Fitting a minibinder to a PTS EIIB domain

An isoleucine in a loop of the target, a PTS EIIB type-2 domain-containing protein, draws side chains from two helices of an 83-residue minibinder. It is the hub of the interface we begin with. The structures and binding changes described here are a computational model's predictions, not laboratory observations.

Target sequence: MAGIESKDIHKIVIACDAGMGSSVMLASQVRKQLKGEGIEVVHTPVNSIPGDADVVLCHAGLADRARASAPGVVLVPFQVFIGDPAVTRLIDTIKKGGTVDA

Starting binder: SNYGRDFRSNARDAIRFYKRQGLSAKEIFERLKTVLENMFGEEVKEEIEEAEEEVEKKGEEEAEEALYELVDKVANLIAKKEN

Predicted starting complex, target first:
Amino acid sequence: MAGIESKDIHKIVIACDAGMGSSVMLASQVRKQLKGEGIEVVHTPVNSIPGDADVVLCHAGLADRARASAPGVVLVPFQVFIGDPAVTRLIDTIKKGGTVDA
Amino acid sequence: SNYGRDFRSNARDAIRFYKRQGLSAKEIFERLKTVLENMFGEEVKEEIEEAEEEVEKKGEEEAEEALYELVDKVANLIAKKEN
Repeated sequence: MAGIESKDIHKIVIACDAGMGSSVMLASQVRKQLKGEGIEVVHTPVNSIPGDADVVLCHAGLADRARASAPGVVLVPFQVFIGDPAVTRLIDTIKKGGTVDA
Repeated sequence: SNYGRDFRSNARDAIRFYKRQGLSAKEIFERLKTVLENMFGEEVKEEIEEAEEEVEKKGEEEAEEALYELVDKVANLIAKKEN
């Protein structure tokens, strides 16, 4: 699918390398900003993305591994852990009830 | 867990990334301010206000230095809370 409607997003997974505190902080920030939207936000190793993930966030350096691990999932890569526009757009789109594109 | 060290590294990377994208120090500051308010609320209000004055009153190089000083101050606050 080229995208997913916000009403169908129930689980966002931040895919990471094991042991990265940066992904814990990003997951916490996204979870806080989406409070009240009824969306579960977790972080997992990139090799262990849950099958029920609706959207995967990952650093651009992990994108190929994330696609291999979860083929067909809506994947939103980002470049920086602090203030990346892709993450901001994702959050804003969800709050407006729009469609999140890969 | 070394959240202070991770924050410092990530914030410095973000500043460098935004500079390469052509953002001014003021534009970068606004992005940092938003993230810091979301992460820490009022705990970093004084540090944000100090950086804001520098960014508004100084030239680009000094404003950029103020961004890195803000990052350092926040990273130090995080490190103090970890212990």

That isoleucine is the target's Ile82, met by the binder's Phe7, Asn10, Ala14 and Tyr18 in helix 1 and Val35 in helix 2. Beside the loop lies a helical stretch of the target that includes Ser22, Met25, Lys32 and Gln33. Each candidate is built from, and compared with, the best design so far, which we call the template. All substitutions are in the binder.

Here's the takeaway for Tyr3Trp with Leu32Ile: predicted binding holds about steady. In helix 1, Tyr3 rests on the target's Val24, while the larger tryptophan lies against Met25, which the binder's Asn10 now also reaches. In helix 2, Leu32 only grazes the target's Ile82, and isoleucine has no consistent contact. The pair seems to trade one hydrophobic contact for another, and the template stays.

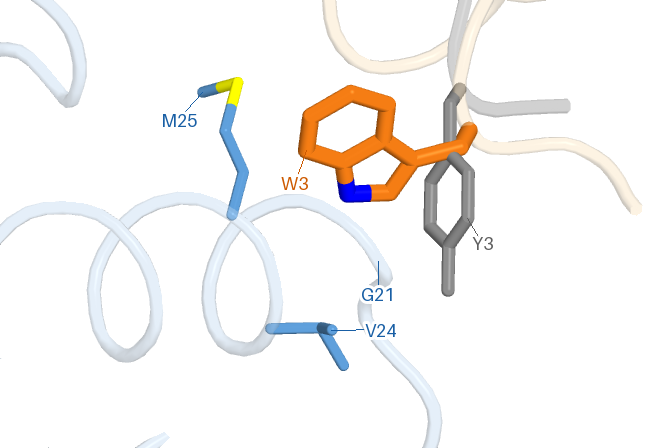
Tyr3Trp near the target's Val24 and Met25, with the old side chain in gray, the new one in orange and target residues in blue. These views use one predicted model apiece and draw its polar contacts as dashes; the discussion ignores those that don't recur across predictions.

Bottom line on Phe17Tyr: predicted binding is essentially unaffected. Either ring in helix 1 lies against the target's Gln79 and Val80, and the added hydroxyl finds no hydrogen-bond partner on the target. The binder's Arg31 picks up a contact with Pro85, but the template is unchanged.

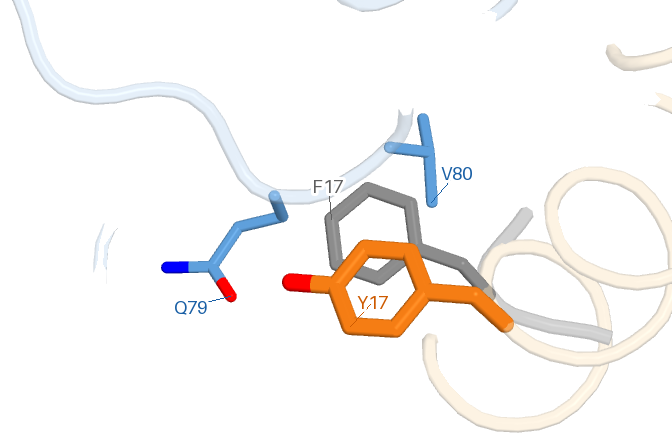
Phe17Tyr beside the target's Gln79 and Val80.

Our calculations indicate that Asn38Ala favors complex formation. Asn38, in helix 2, hydrogen-bonds to the target's Gln33 and, through its backbone, to Lys32. Alanine simply sits against Gln33. Elsewhere, the binder's Arg31 gains Pro85, and Tyr18 loses its bond to the Asp84 backbone. Lost hydrogen bonds hardly explain a gain, though alanine suits a helix better than asparagine and costs less to strip of water. This candidate becomes the template.

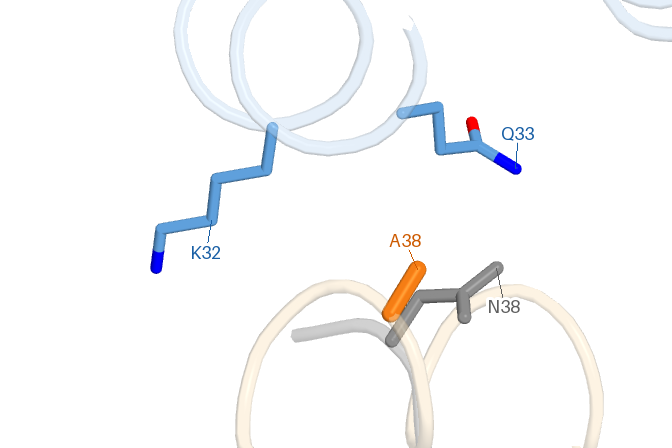
Asn38Ala with the target's Lys32 and Gln33.

The takeaway for Ala14Tyr with Phe17Val is that predicted binding deteriorates sharply. In the template, Ala14 nestles against the target's Val80 and Ile82, and Phe17 covers Gln79 and Val80. The candidate cannot be placed reliably on the target. Tyrosine may be too large for alanine's space, and valine gives up a ring, but their effects cannot be separated. Both are dropped.

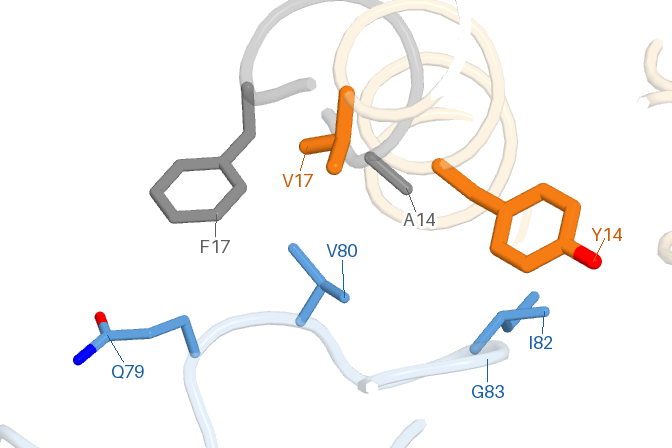
Ala14Tyr and Phe17Val with the target's Gln79, Val80 and Ile82.

For Tyr3Met, the bottom line is improved predicted binding. In this template, tyrosine touches the target's Val24 and Met25. Methionine keeps only Met25, while the binder's Tyr18 recovers its bond to the Asp84 backbone. Tryptophan also reached Met25 without a gain, albeit alongside another substitution, so a slim, flexible chain may fit here better than a rigid ring. Met3 is carried forward.

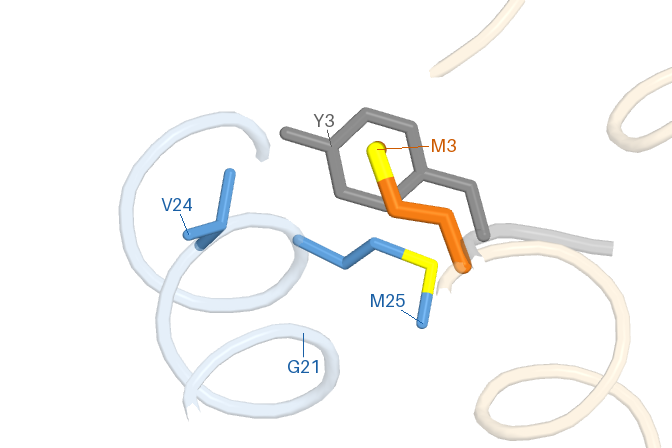
Tyr3Met near the target's Val24 and Met25.

By our calculations, Tyr18Leu with Ala38Gly disfavors the complex. Tyr18 lies against the target's Val80 and Gly83 and hydrogen-bonds to the backbone from Ile82 to Asp84, whereas leucine just brushes Gly83 and Pro85. Gly38 gives up alanine's contact with Gln33 and only skims Lys32. The binder's Arg31 gains a bond to the Gly83 backbone, but Met39 loses its backbone bond to Lys32. Both substitutions thin the interface, and glycine tends to loosen helices, so either could be responsible. Neither is kept.

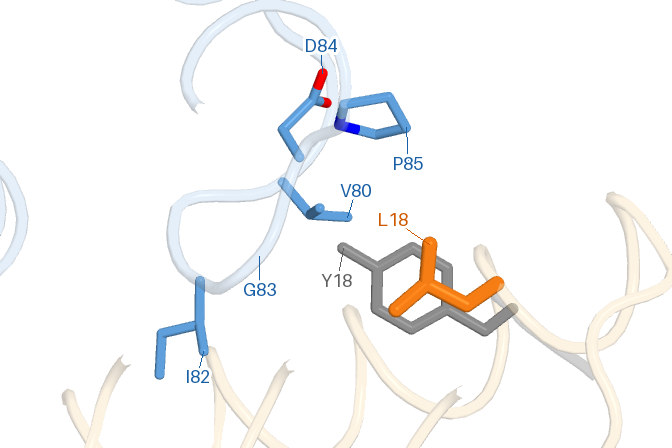
Tyr18Leu against the target's loop from Val80 to Pro85.

Here's the takeaway for Ala38Gln: predicted binding weakens. Glutamine leans on the target's Gln33 just as alanine does, without adding a hydrogen bond. Since alanine also outperforms asparagine, a larger polar side chain probably costs more to settle here than it returns. Ala38 stays.

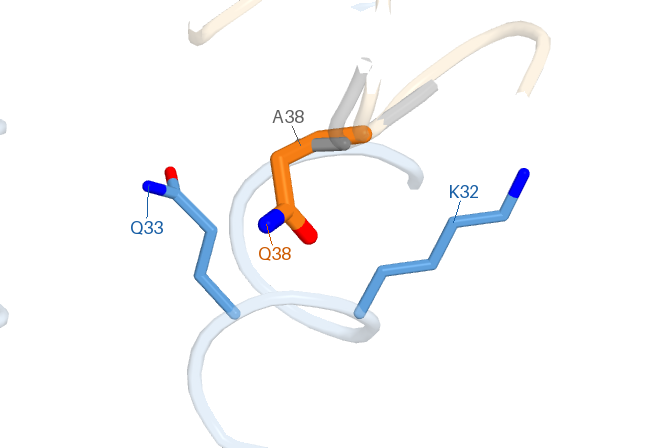
Ala38Gln beside the target's Lys32 and Gln33.

Bottom line on Asp6Glu with Arg31Tyr: poorer predicted binding. Asp6, in helix 1, hydrogen-bonds to the backbone of the target's Gly21. Glutamate keeps that bond, presses against Gly21, and bonds to both the backbone and side chain of Ser22. Tyr31 extends arginine's Pro85 contact to Gly83 and Thr88. The richer contacts do not account for the decline, and the template is retained.

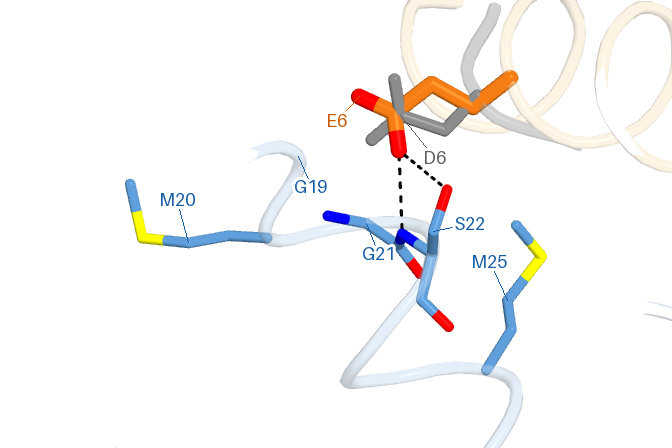
Asp6Glu near the target's Gly21 and Ser22.

Our calculations indicate that Ala11Lys strongly disfavors complex formation. Ala11, in helix 1, makes only glancing contact with the target's Ile82, and with lysine there the model finds no convincing arrangement of the complex. A long, charged chain probably has neither room nor a partner beside that hydrophobic residue. The template keeps alanine.

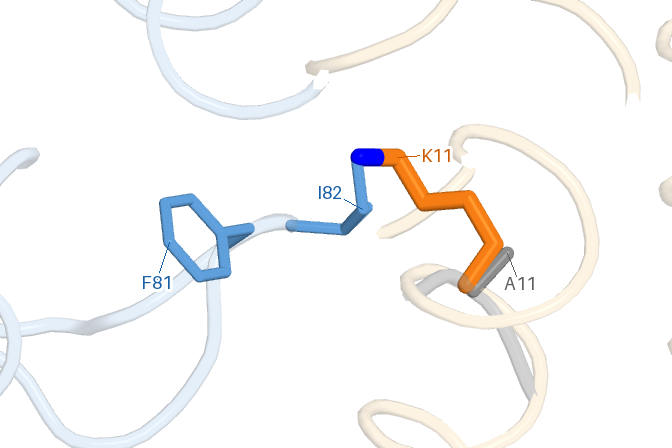
Ala11Lys laid onto the template's pose, near the target's Phe81 and Ile82.

For Met39Leu, the takeaway is that predicted binding improves. Methionine, in helix 2, lies against the target's Met25 and Gln29, with a backbone hydrogen bond to Lys32. Leucine preserves all of this and adds Ser28. Its branched, less flexible side chain plausibly fills the surface of the target helix more snugly. Leu39 joins the template.

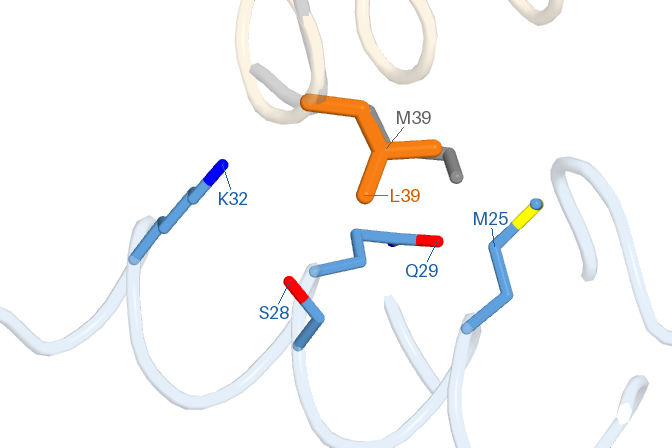
Met39Leu against the target's Met25, Ser28, Gln29 and Lys32.

The bottom line on Ala14Glu is much poorer predicted binding. Alanine's methyl group fits against the target's Val80 and Ile82, while the glutamate candidate has no dependable docked structure. Burying a carboxylate among hydrophobic side chains is costly, and the similar result with tyrosine, though it came in a pair, suggests that size matters too. Ala14 remains.

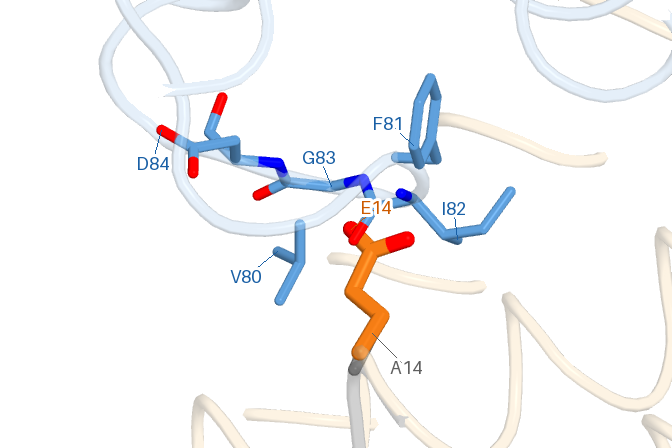
Ala14Glu laid onto the template's pose, by the target's loop from Val80 to Asp84.

Asp6Val with Phe17Tyr is calculated to favor the complex. Asp6 only brushes the target's Gly21 and Ser22 in this template, and valine settles against both. Tyr17 keeps phenylalanine's contacts with Gln79 and Val80. The binder's Tyr18 gains a bond to the Ile82 backbone but draws away from Gly83 and Pro85. Phe17Tyr alone was neutral on an earlier template, so valine is the likelier contributor, perhaps by replacing a poorly used charge with close nonpolar contact. Both are carried forward.

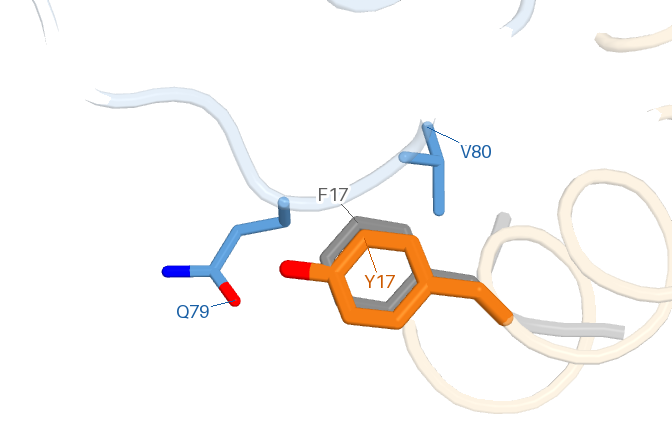
Phe17Tyr with the target's Gln79 and Val80.

Here's the takeaway for Tyr18Arg: predicted binding deteriorates. Arginine forms a salt bridge with the target's Asp84 and keeps a bond to the Gly83 backbone, but loses tyrosine's other backbone bonds and its contact with Val80. An ion pair at the protein surface competes with water and may be poor compensation for a well-seated ring. The substitution is dropped.

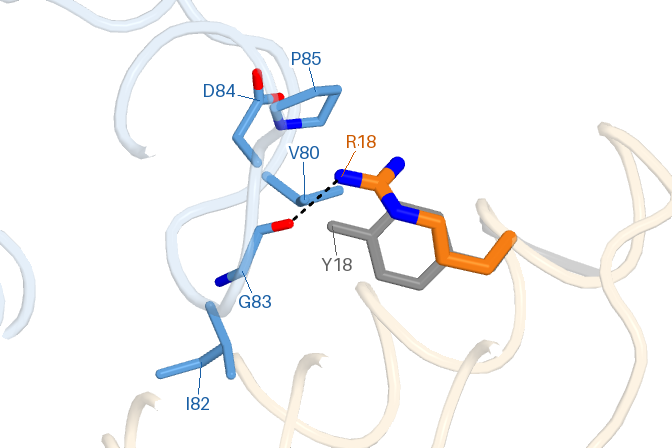
Tyr18Arg near the target's Val80, Gly83 and Asp84.

Bottom line on Tyr17Gln with Tyr18Phe: improved predicted binding. Gln17 keeps the target's Val80 but lets go of Gln79. Phe18 lies against Val80 and Gly83, with none of tyrosine's hydrogen bonds to the loop. Those bonds are evidently dispensable in this pair, perhaps because the ring itself matters more than its hydroxyl. Both substitutions enter the template.

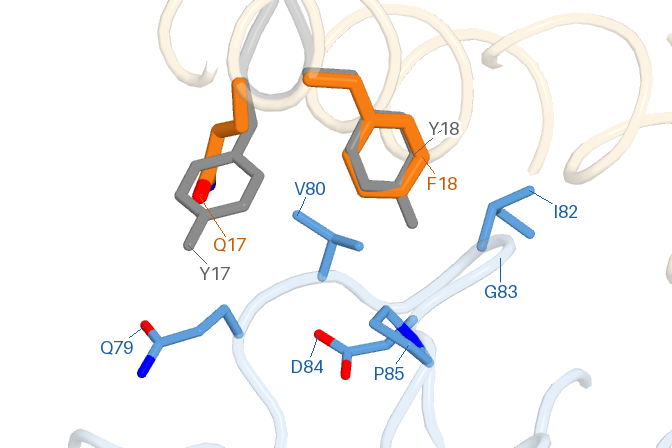
Tyr17Gln and Tyr18Phe along the target's loop, including Gln79, Val80 and Gly83.

Our calculations indicate that Ala11Met strongly disfavors complex formation. Alanine is only just in reach of the target's Ile82, yet methionine leaves the model unable to position the binder with confidence. Because an uncharged, hydrophobic chain fares as poorly as lysine, lack of space is the likelier explanation for both. Ala11 stays.

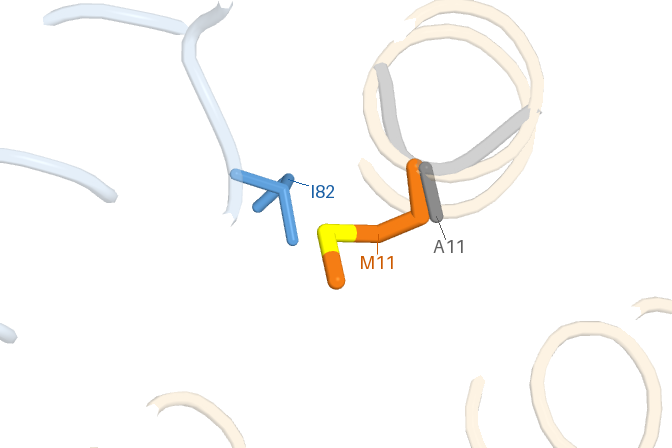
Ala11Met laid onto the template's pose, next to the target's Ile82.

The takeaway for Asn10Glu is that predicted binding changes little. Both residues, in helix 1, hydrogen-bond to the target's Ser22 and touch Phe81. Glutamate leaves Ile82 and leans on Ser22 and Met25. The binder's Met3 gains Val24 and Val6 gains Met25, while Leu39 loses Met25. These shifts appear to cancel, and the template keeps Asn10.

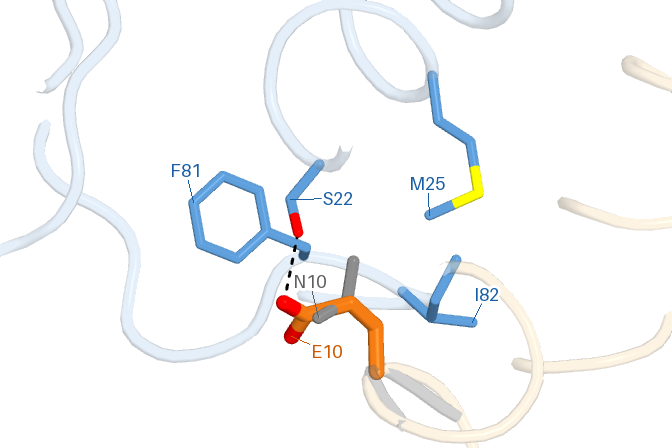
Asn10Glu among the target's Ser22, Met25, Phe81 and Ile82.

For Gln17Tyr, the bottom line is largely unaffected predicted binding. Tyrosine regains the target's Gln79 alongside Val80, the binder's Phe18 reaches Pro85, and Arg31 bonds to the Gly83 backbone. Gln17 stays, but the comparison is useful: if glutamine and tyrosine are interchangeable here, the earlier paired gain most likely comes from Tyr18Phe.

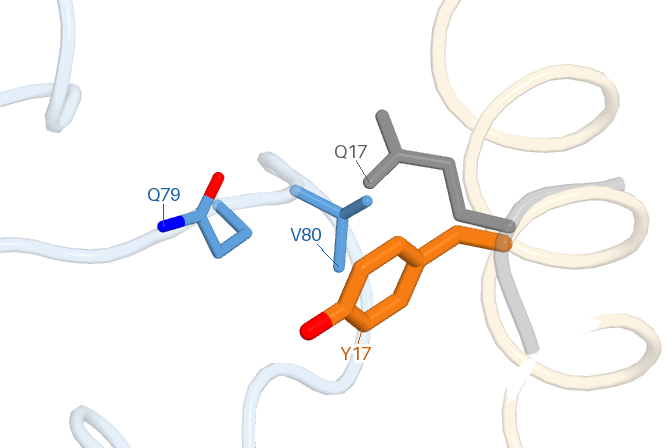
Gln17Tyr beside the target's Gln79 and Val80.

The best design overall carries Tyr3Met, Asp6Val, Phe17Gln, Tyr18Phe, Asn38Ala and Met39Leu. It is predicted to bind far better than the starting binder, and its interface is modelled with confidence.

Final binder: SNMGRVFRSNARDAIRQFKRQGLSAKEIFERLKTVLEALFGEEVKEEIEEAEEEVEKKGEEEAEEALYELVDKVANLIAKKEN

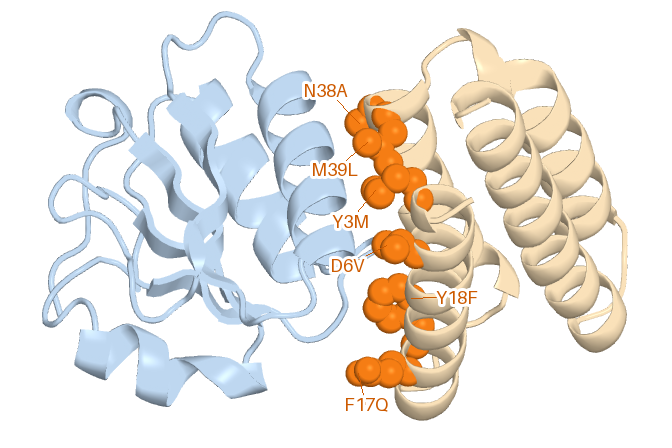
The final complex, with the target in pale blue, the binder in pale orange and side chains that differ from the start as orange spheres.

The predictions favor a close, mostly nonpolar fit around the target's Ile82 and Met25. The binder's Phe7 spans both and Val35 adjoins Ile82, though neither was varied. Positions 11 and 14 are best left as alanine, since every candidate that enlarges either is predicted to bind far worse. Position 18 favors an aromatic ring against Val80 and Gly83, apparently phenylalanine most of all. Position 17 is more forgiving, accepting phenylalanine, tyrosine or glutamine.

Along the target's helical stretch, the model prefers flexible methionine at binder position 3, leucine at 39, small alanine at 38 and probably valine at 6. Position 10 takes a polar side chain that can hydrogen-bond to Ser22, either asparagine or glutamate. What the predictions discourage is bulk beside Ile82, an amide side chain at 38, and trading the ring at 18 for a salt bridge. On this target, extra hydrogen bonds alone are a poor guide to better predicted binding.